The target is a DUF1657 domain-containing protein from Holdemania, and the binder is a 93-residue minibinder. The site is almost entirely helical, with aromatic and aliphatic side chains lying among polar and charged ones. Every structure and every effect on binding here comes from computation, not experiment.

Target sequence: MKTPPKMLSPKDCSYLADLLETLLTTAKKAEAYSQKIEDTQVSDFAAHYYETLKSQYSILIDELKGSVNE

Starting binder: DEEDIKKIEKEYGGVTKENAKEAYKIALKNFPDDKEEAIIFTKLLAIAVEDGDYDIVLLGALGLSTDKKKGKEMVKKYMKQKKYRKKLIKILQ

## Step 1: position 44

With L to F at binder position 44, the predicted interaction becomes far stronger than in the starting design. The start cannot be placed reliably on the target, whereas F44, in helix 3, now nestles among target A30, Y33, F45, A46 and Y49. A broad ring plausibly fills the space over the alanines and meets the surrounding aromatics better than leucine can. F44 is carried forward.

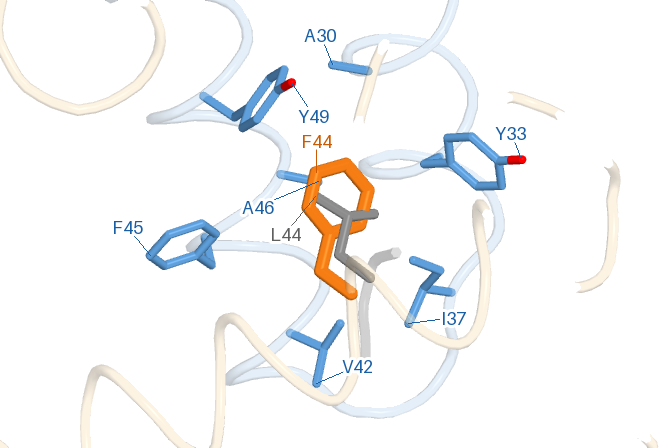
L to F at position 44, with the old side chain gray, the new one orange, and target residues including Y33, F45 and Y49 blue. Each close-up shows one of several predicted models, with close polar atoms joined by dashes; the text follows the consensus of the predictions, so the two can differ.

## Step 2: position 67

D to N at position 67 leaves predicted affinity about level with the best design so far. In its loop, D67 makes a backbone hydrogen bond to target Q56, while N67 has no lasting contact. That bond appears dispensable, and D67 stays.

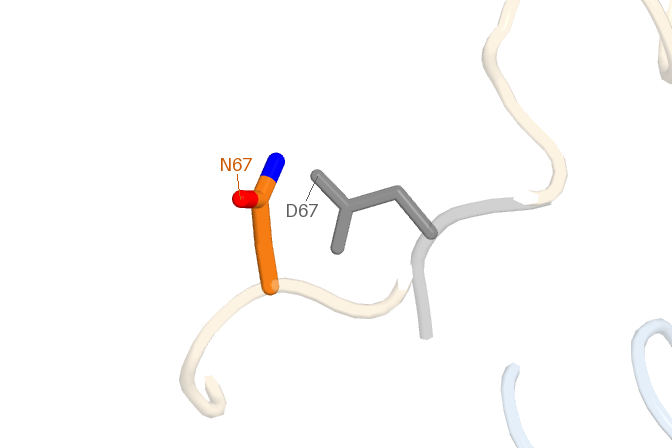
D to N at position 67, with the old binder superposed on the new pose and no target residue near enough to draw.

## Step 3: position 71

The variant with G to L at position 71 is predicted to bind better. Glycine in helix 5 offers a backbone hydrogen bond to target Q56; leucine instead lies against Q56 and I59. The nearby binder loop also rearranges: backbone bonding to Q56 passes from L64 to G63 and S65, L64 replaces S65 against target Y49, and S65 loses its bond to target T52. Added packing, a steadier helix and the reseated loop could all contribute. L71 is kept.

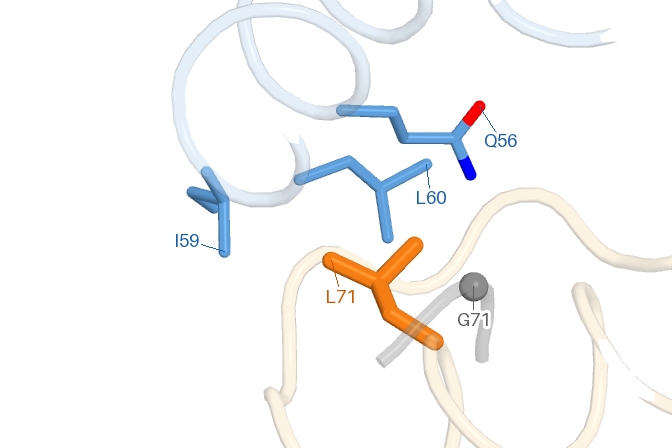
G to L at position 71, beside target Q56, I59 and L60.

## Step 4: position 71

For binding, L to M at position 71 is predicted to matter little. Methionine retains target Q56 and I59 and reaches L60, while binder E11 comes near the like-charged target D39. The longer reach brings no net benefit, so leucine remains.

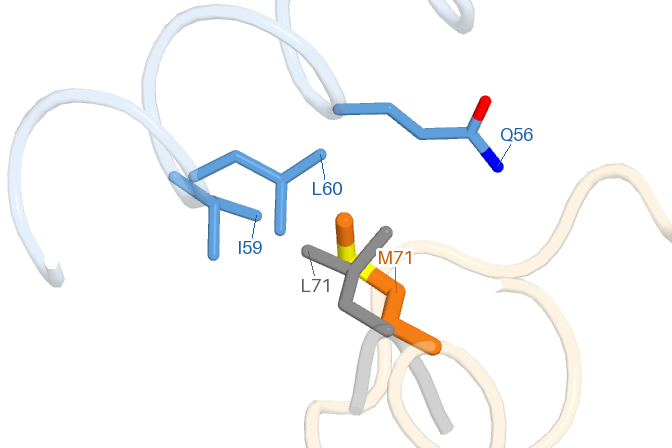
L to M at position 71, beside target Q56, I59 and L60.

## Step 5: position 79

The binder with M to P at position 79 is expected to bind about as avidly as the best design so far. Proline keeps methionine's contact with target Y15 but loses D12. Elsewhere, binder K82 forms a salt bridge with target D18, and binder E11 approaches target D39. Proline usually strains a helix, so gains and costs may cancel here. M79 stays.

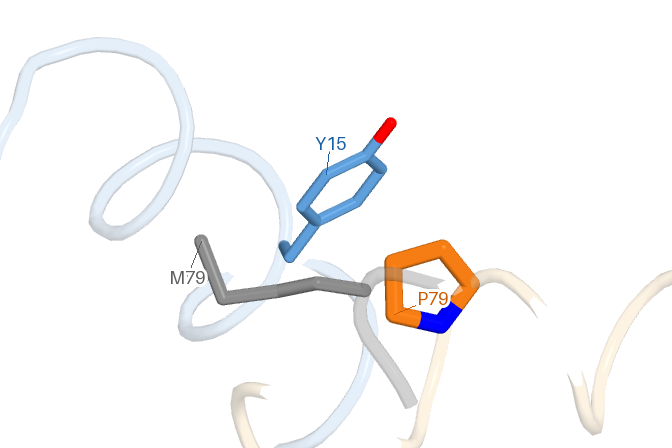
M to P at position 79 near target Y15, with the old binder superposed on the new pose.

## Step 6: position 71

With L to Q at position 71, the modelled interaction roughly keeps its strength. Glutamine covers target Q56 and I59 as leucine does, adding a hydrogen bond to the Q56 backbone. Occupying this space seems to matter more than being strictly nonpolar. Leucine is retained.

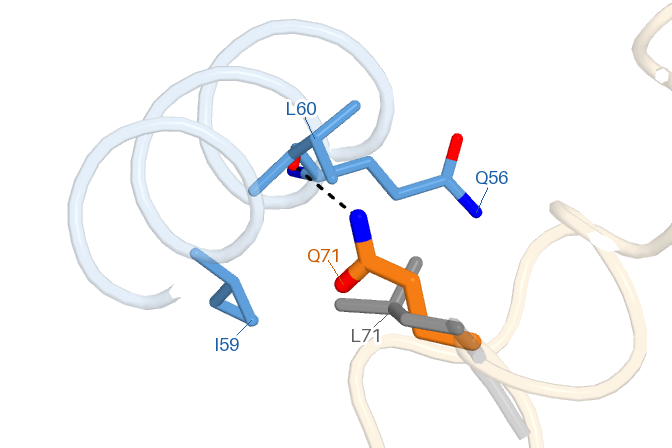
L to Q at position 71, beside target Q56, I59 and L60.

## Step 7: position 78

Y to K at position 78 gives about the same predicted affinity. The helix 5 tyrosine hydrogen-bonds to target D18 and rests against D18 and L19, whereas lysine only grazes Y15. The contacts do not explain why this loss is tolerated. Y78 stays.

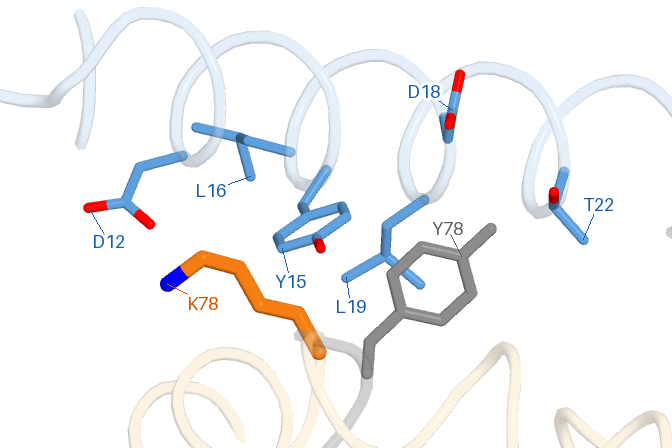
Y to K at position 78, with target residues including Y15, D18 and L19.

## Step 8: position 72

The variant with K to R at position 72 is computed to bind about equally well. Either side chain forms a salt bridge from helix 5 to target E63, so the shape of the positive group seems unimportant. Lysine remains.

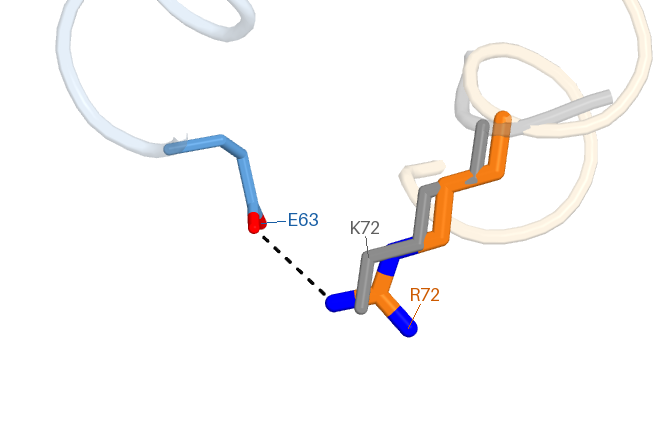
K to R at position 72, beside target E63.

## Step 9: position 31

F to Y at position 31 is predicted to have little consequence for binding. Both rings lean on target F45 from a binder loop, and the added hydroxyl finds no hydrogen-bond partner on the target. F31 stays.

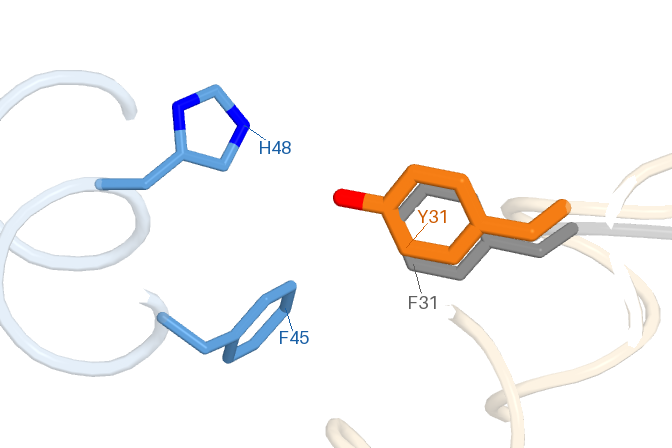
F to Y at position 31, near target F45 and H48.

## Step 10: position 64

The binder with L to K at position 64 is expected to bind far less avidly than the best design so far. The loop leucine sits against target Y49 and T52, but lysine merely brushes T52 and Q56. Binder F44 also loses target I37, binder L59 loses target L53, and binder E11 nears target D39. A charge is probably unwelcome on this largely nonpolar patch, and the disturbance seems to spread. L64 is retained.

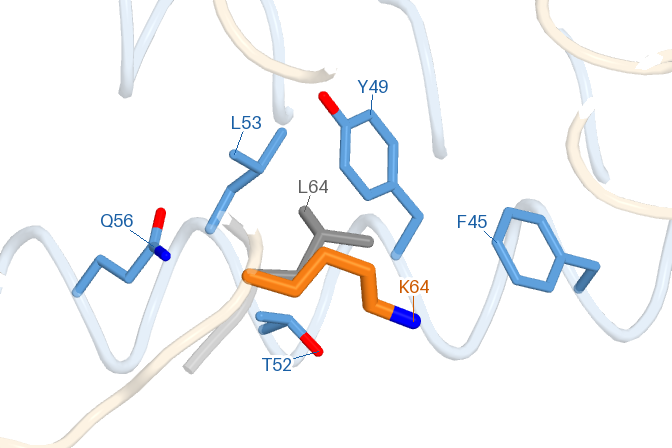
L to K at position 64, with target residues including Y49, T52 and Q56.

## Step 11: position 19

With N to A at position 19, the computed interaction gains greatly in strength. Neither residue, in helix 2, makes a persistent target contact, so the interface offers no direct explanation. Alanine favors helices more than asparagine does and may steady the binder's fold, though that is conjecture. A19 is carried forward with F44 and L71.

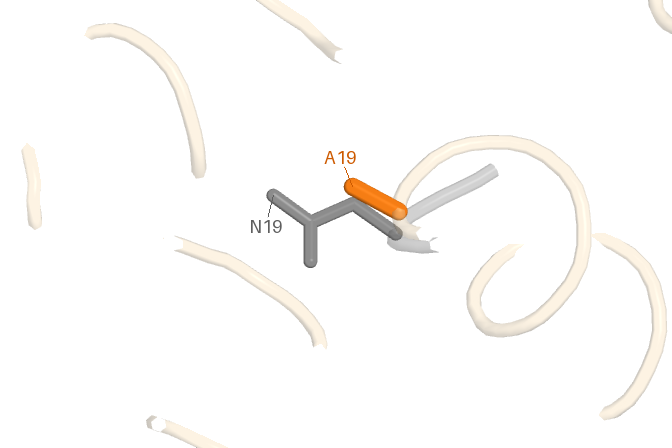
N to A at position 19, with no target residue near enough to draw.

## Step 12: position 60

G to N at position 60 brings a large loss in predicted affinity. Glycine in helix 4 just skims target Y49, while asparagine presses against it and makes a hydrogen bond. However, Y49 loses its packing with binder F41 and its backbone bond with binder I56, and binder D53 shifts its packing from target Y33 to K29. New contacts from binder L71 and K72 to target L60 and E63, respectively, do not compensate. Glycine likely leaves the room Y49 needs, and it stays.

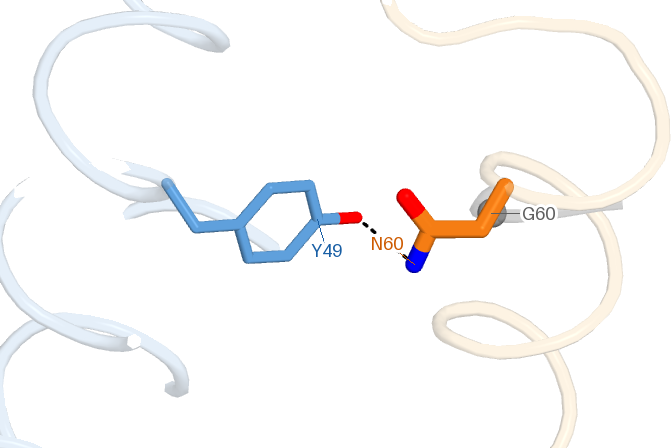
G to N at position 60, beside target Y49.

## Step 13: position 41

The variant with F to R at position 41 is predicted to bind far worse. Phenylalanine in helix 3 spans target F45 and Y49; arginine holds only F45. Binder F31, E37 and I40 all come away from that ring, although binder G60 gains a backbone bond to Y49. A flexible, charged chain apparently cannot hold this aromatic cluster together. F41 remains.

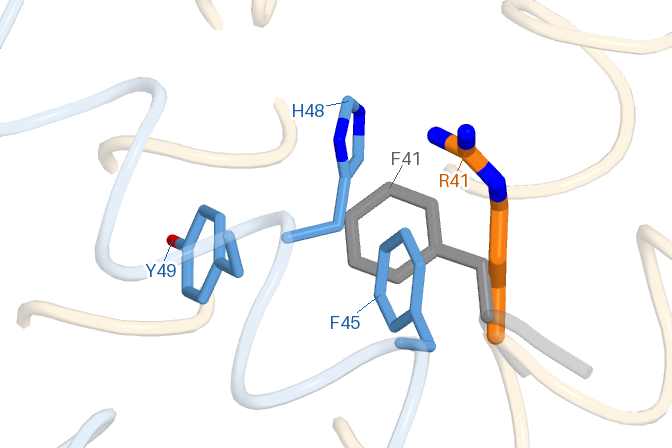
F to R at position 41, near target F45, H48 and Y49.

## Step 14: position 66

For binding, T to N at position 66 is expected to be roughly neutral. This loop residue trades packing against target I59 for a hydrogen bond to target S55, seemingly an even exchange. T66 stays, and with it the contact between binder M74 and target Q56 that the variant loses.

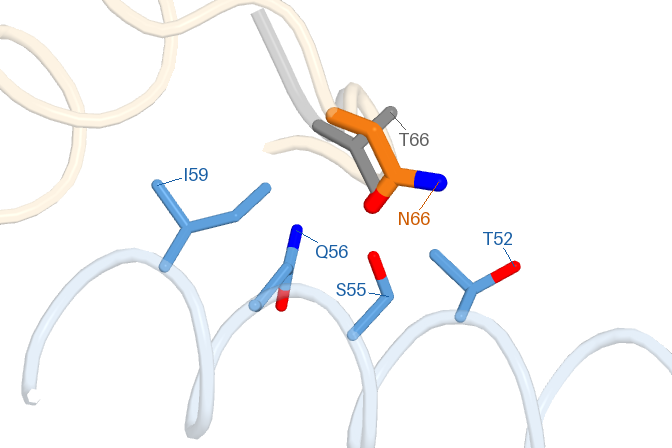
T to N at position 66, near target T52, S55, Q56 and I59.

## Step 15: position 71

The binder with L to I at position 71 should, as modelled, bind about as tightly as the best design so far. Like methionine, isoleucine adds target L60 to the contacts with Q56 and I59, without evident benefit. The position appears to want a side chain of some bulk but to care little about shape. L71 remains.

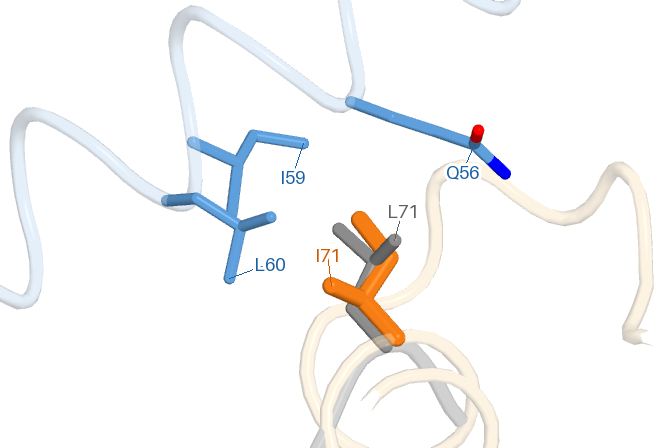
L to I at position 71, beside target Q56, I59 and L60.

## Step 16: position 53

With D to Q at position 53, the predicted interaction is about as strong as before. The loop aspartate forms a salt bridge with target K29, and both touches and hydrogen-bonds to target Y33. Glutamine lies against both and hydrogen-bonds to K29, suggesting that a neutral polar group can stand in for the charge. D53 stays.

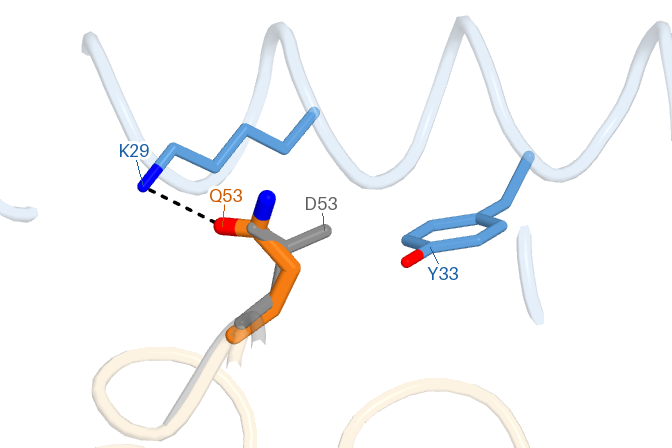
D to Q at position 53, beside target K29 and Y33.

## Step 17: position 68

K to R at position 68 leaves predicted affinity essentially unchanged. Arginine preserves the salt bridge from helix 5 to target E63 but lacks lysine's packing against it, which apparently counts for little. K68 is retained.

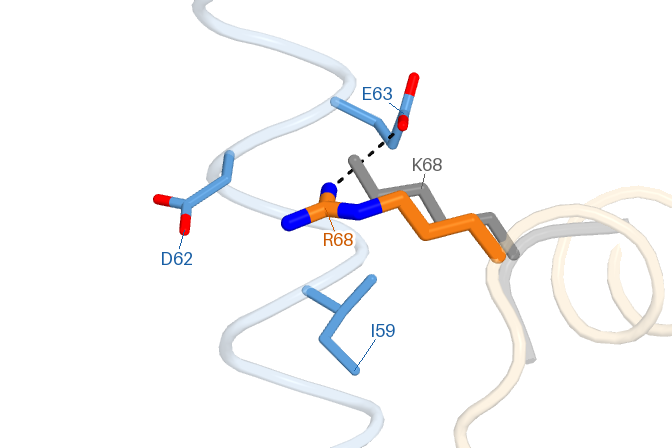
K to R at position 68, near target I59, D62 and E63.

## Step 18: position 40

The variant with I to F at position 40 is expected to bind about as well as the best design so far. Isoleucine in helix 3 touches target Q41, V42 and F45; phenylalanine keeps only Q41, and binder M74 loses target Q56. These contacts may be peripheral enough to spare. I40 stays.

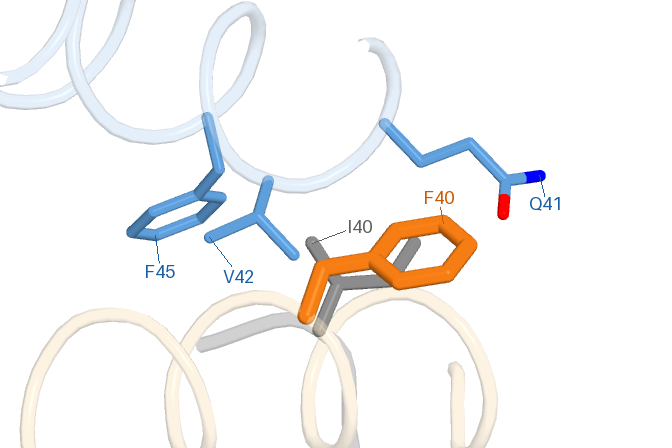
I to F at position 40, near target Q41, V42 and F45.

## The best design and what the target wants

The best design overall combines L to F at position 44, G to L at position 71 and N to A at position 19. It is predicted to bind far better than the start, and its interface is modelled with confidence.

Final binder: DEEDIKKIEKEYGGVTKEAAKEAYKIALKNFPDDKEEAIIFTKFLAIAVEDGDYDIVLLGALGLSTDKKKLKEMVKKYMKQKKYRKKLIKILQ

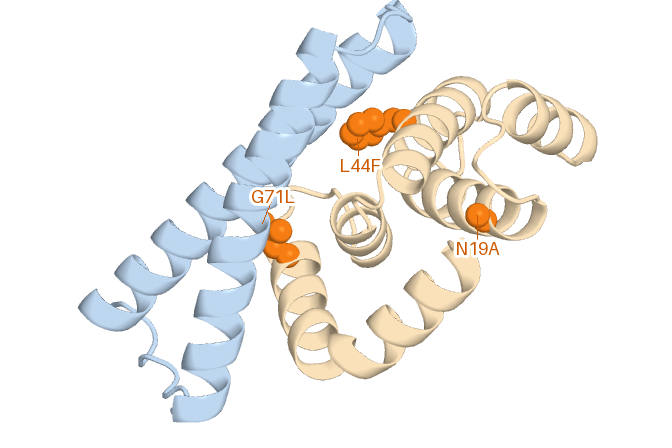
The final complex, with the target pale blue, the binder pale orange and side chains that differ from the start as orange spheres.

The predictions favor a snug, nonpolar core around target Y33, F45 and Y49: aromatic rings at binder positions 41 and 44, leucine at 64, and glycine at 60 to leave room. They also favor a medium-sized side chain at binder position 71, over target Q56 and I59, and alanine at 19, away from the interface. Binder I56, L59, M74 and V75 extend the nonpolar surface, though their importance is untested.

The margins look more forgiving. Lysine and arginine serve alike opposite target E63, as do aspartate and glutamine opposite target K29. What the predictions disfavor is positive charge at binder position 41 or 64, and crowding target Y49 from position 60, even when that buys a hydrogen bond.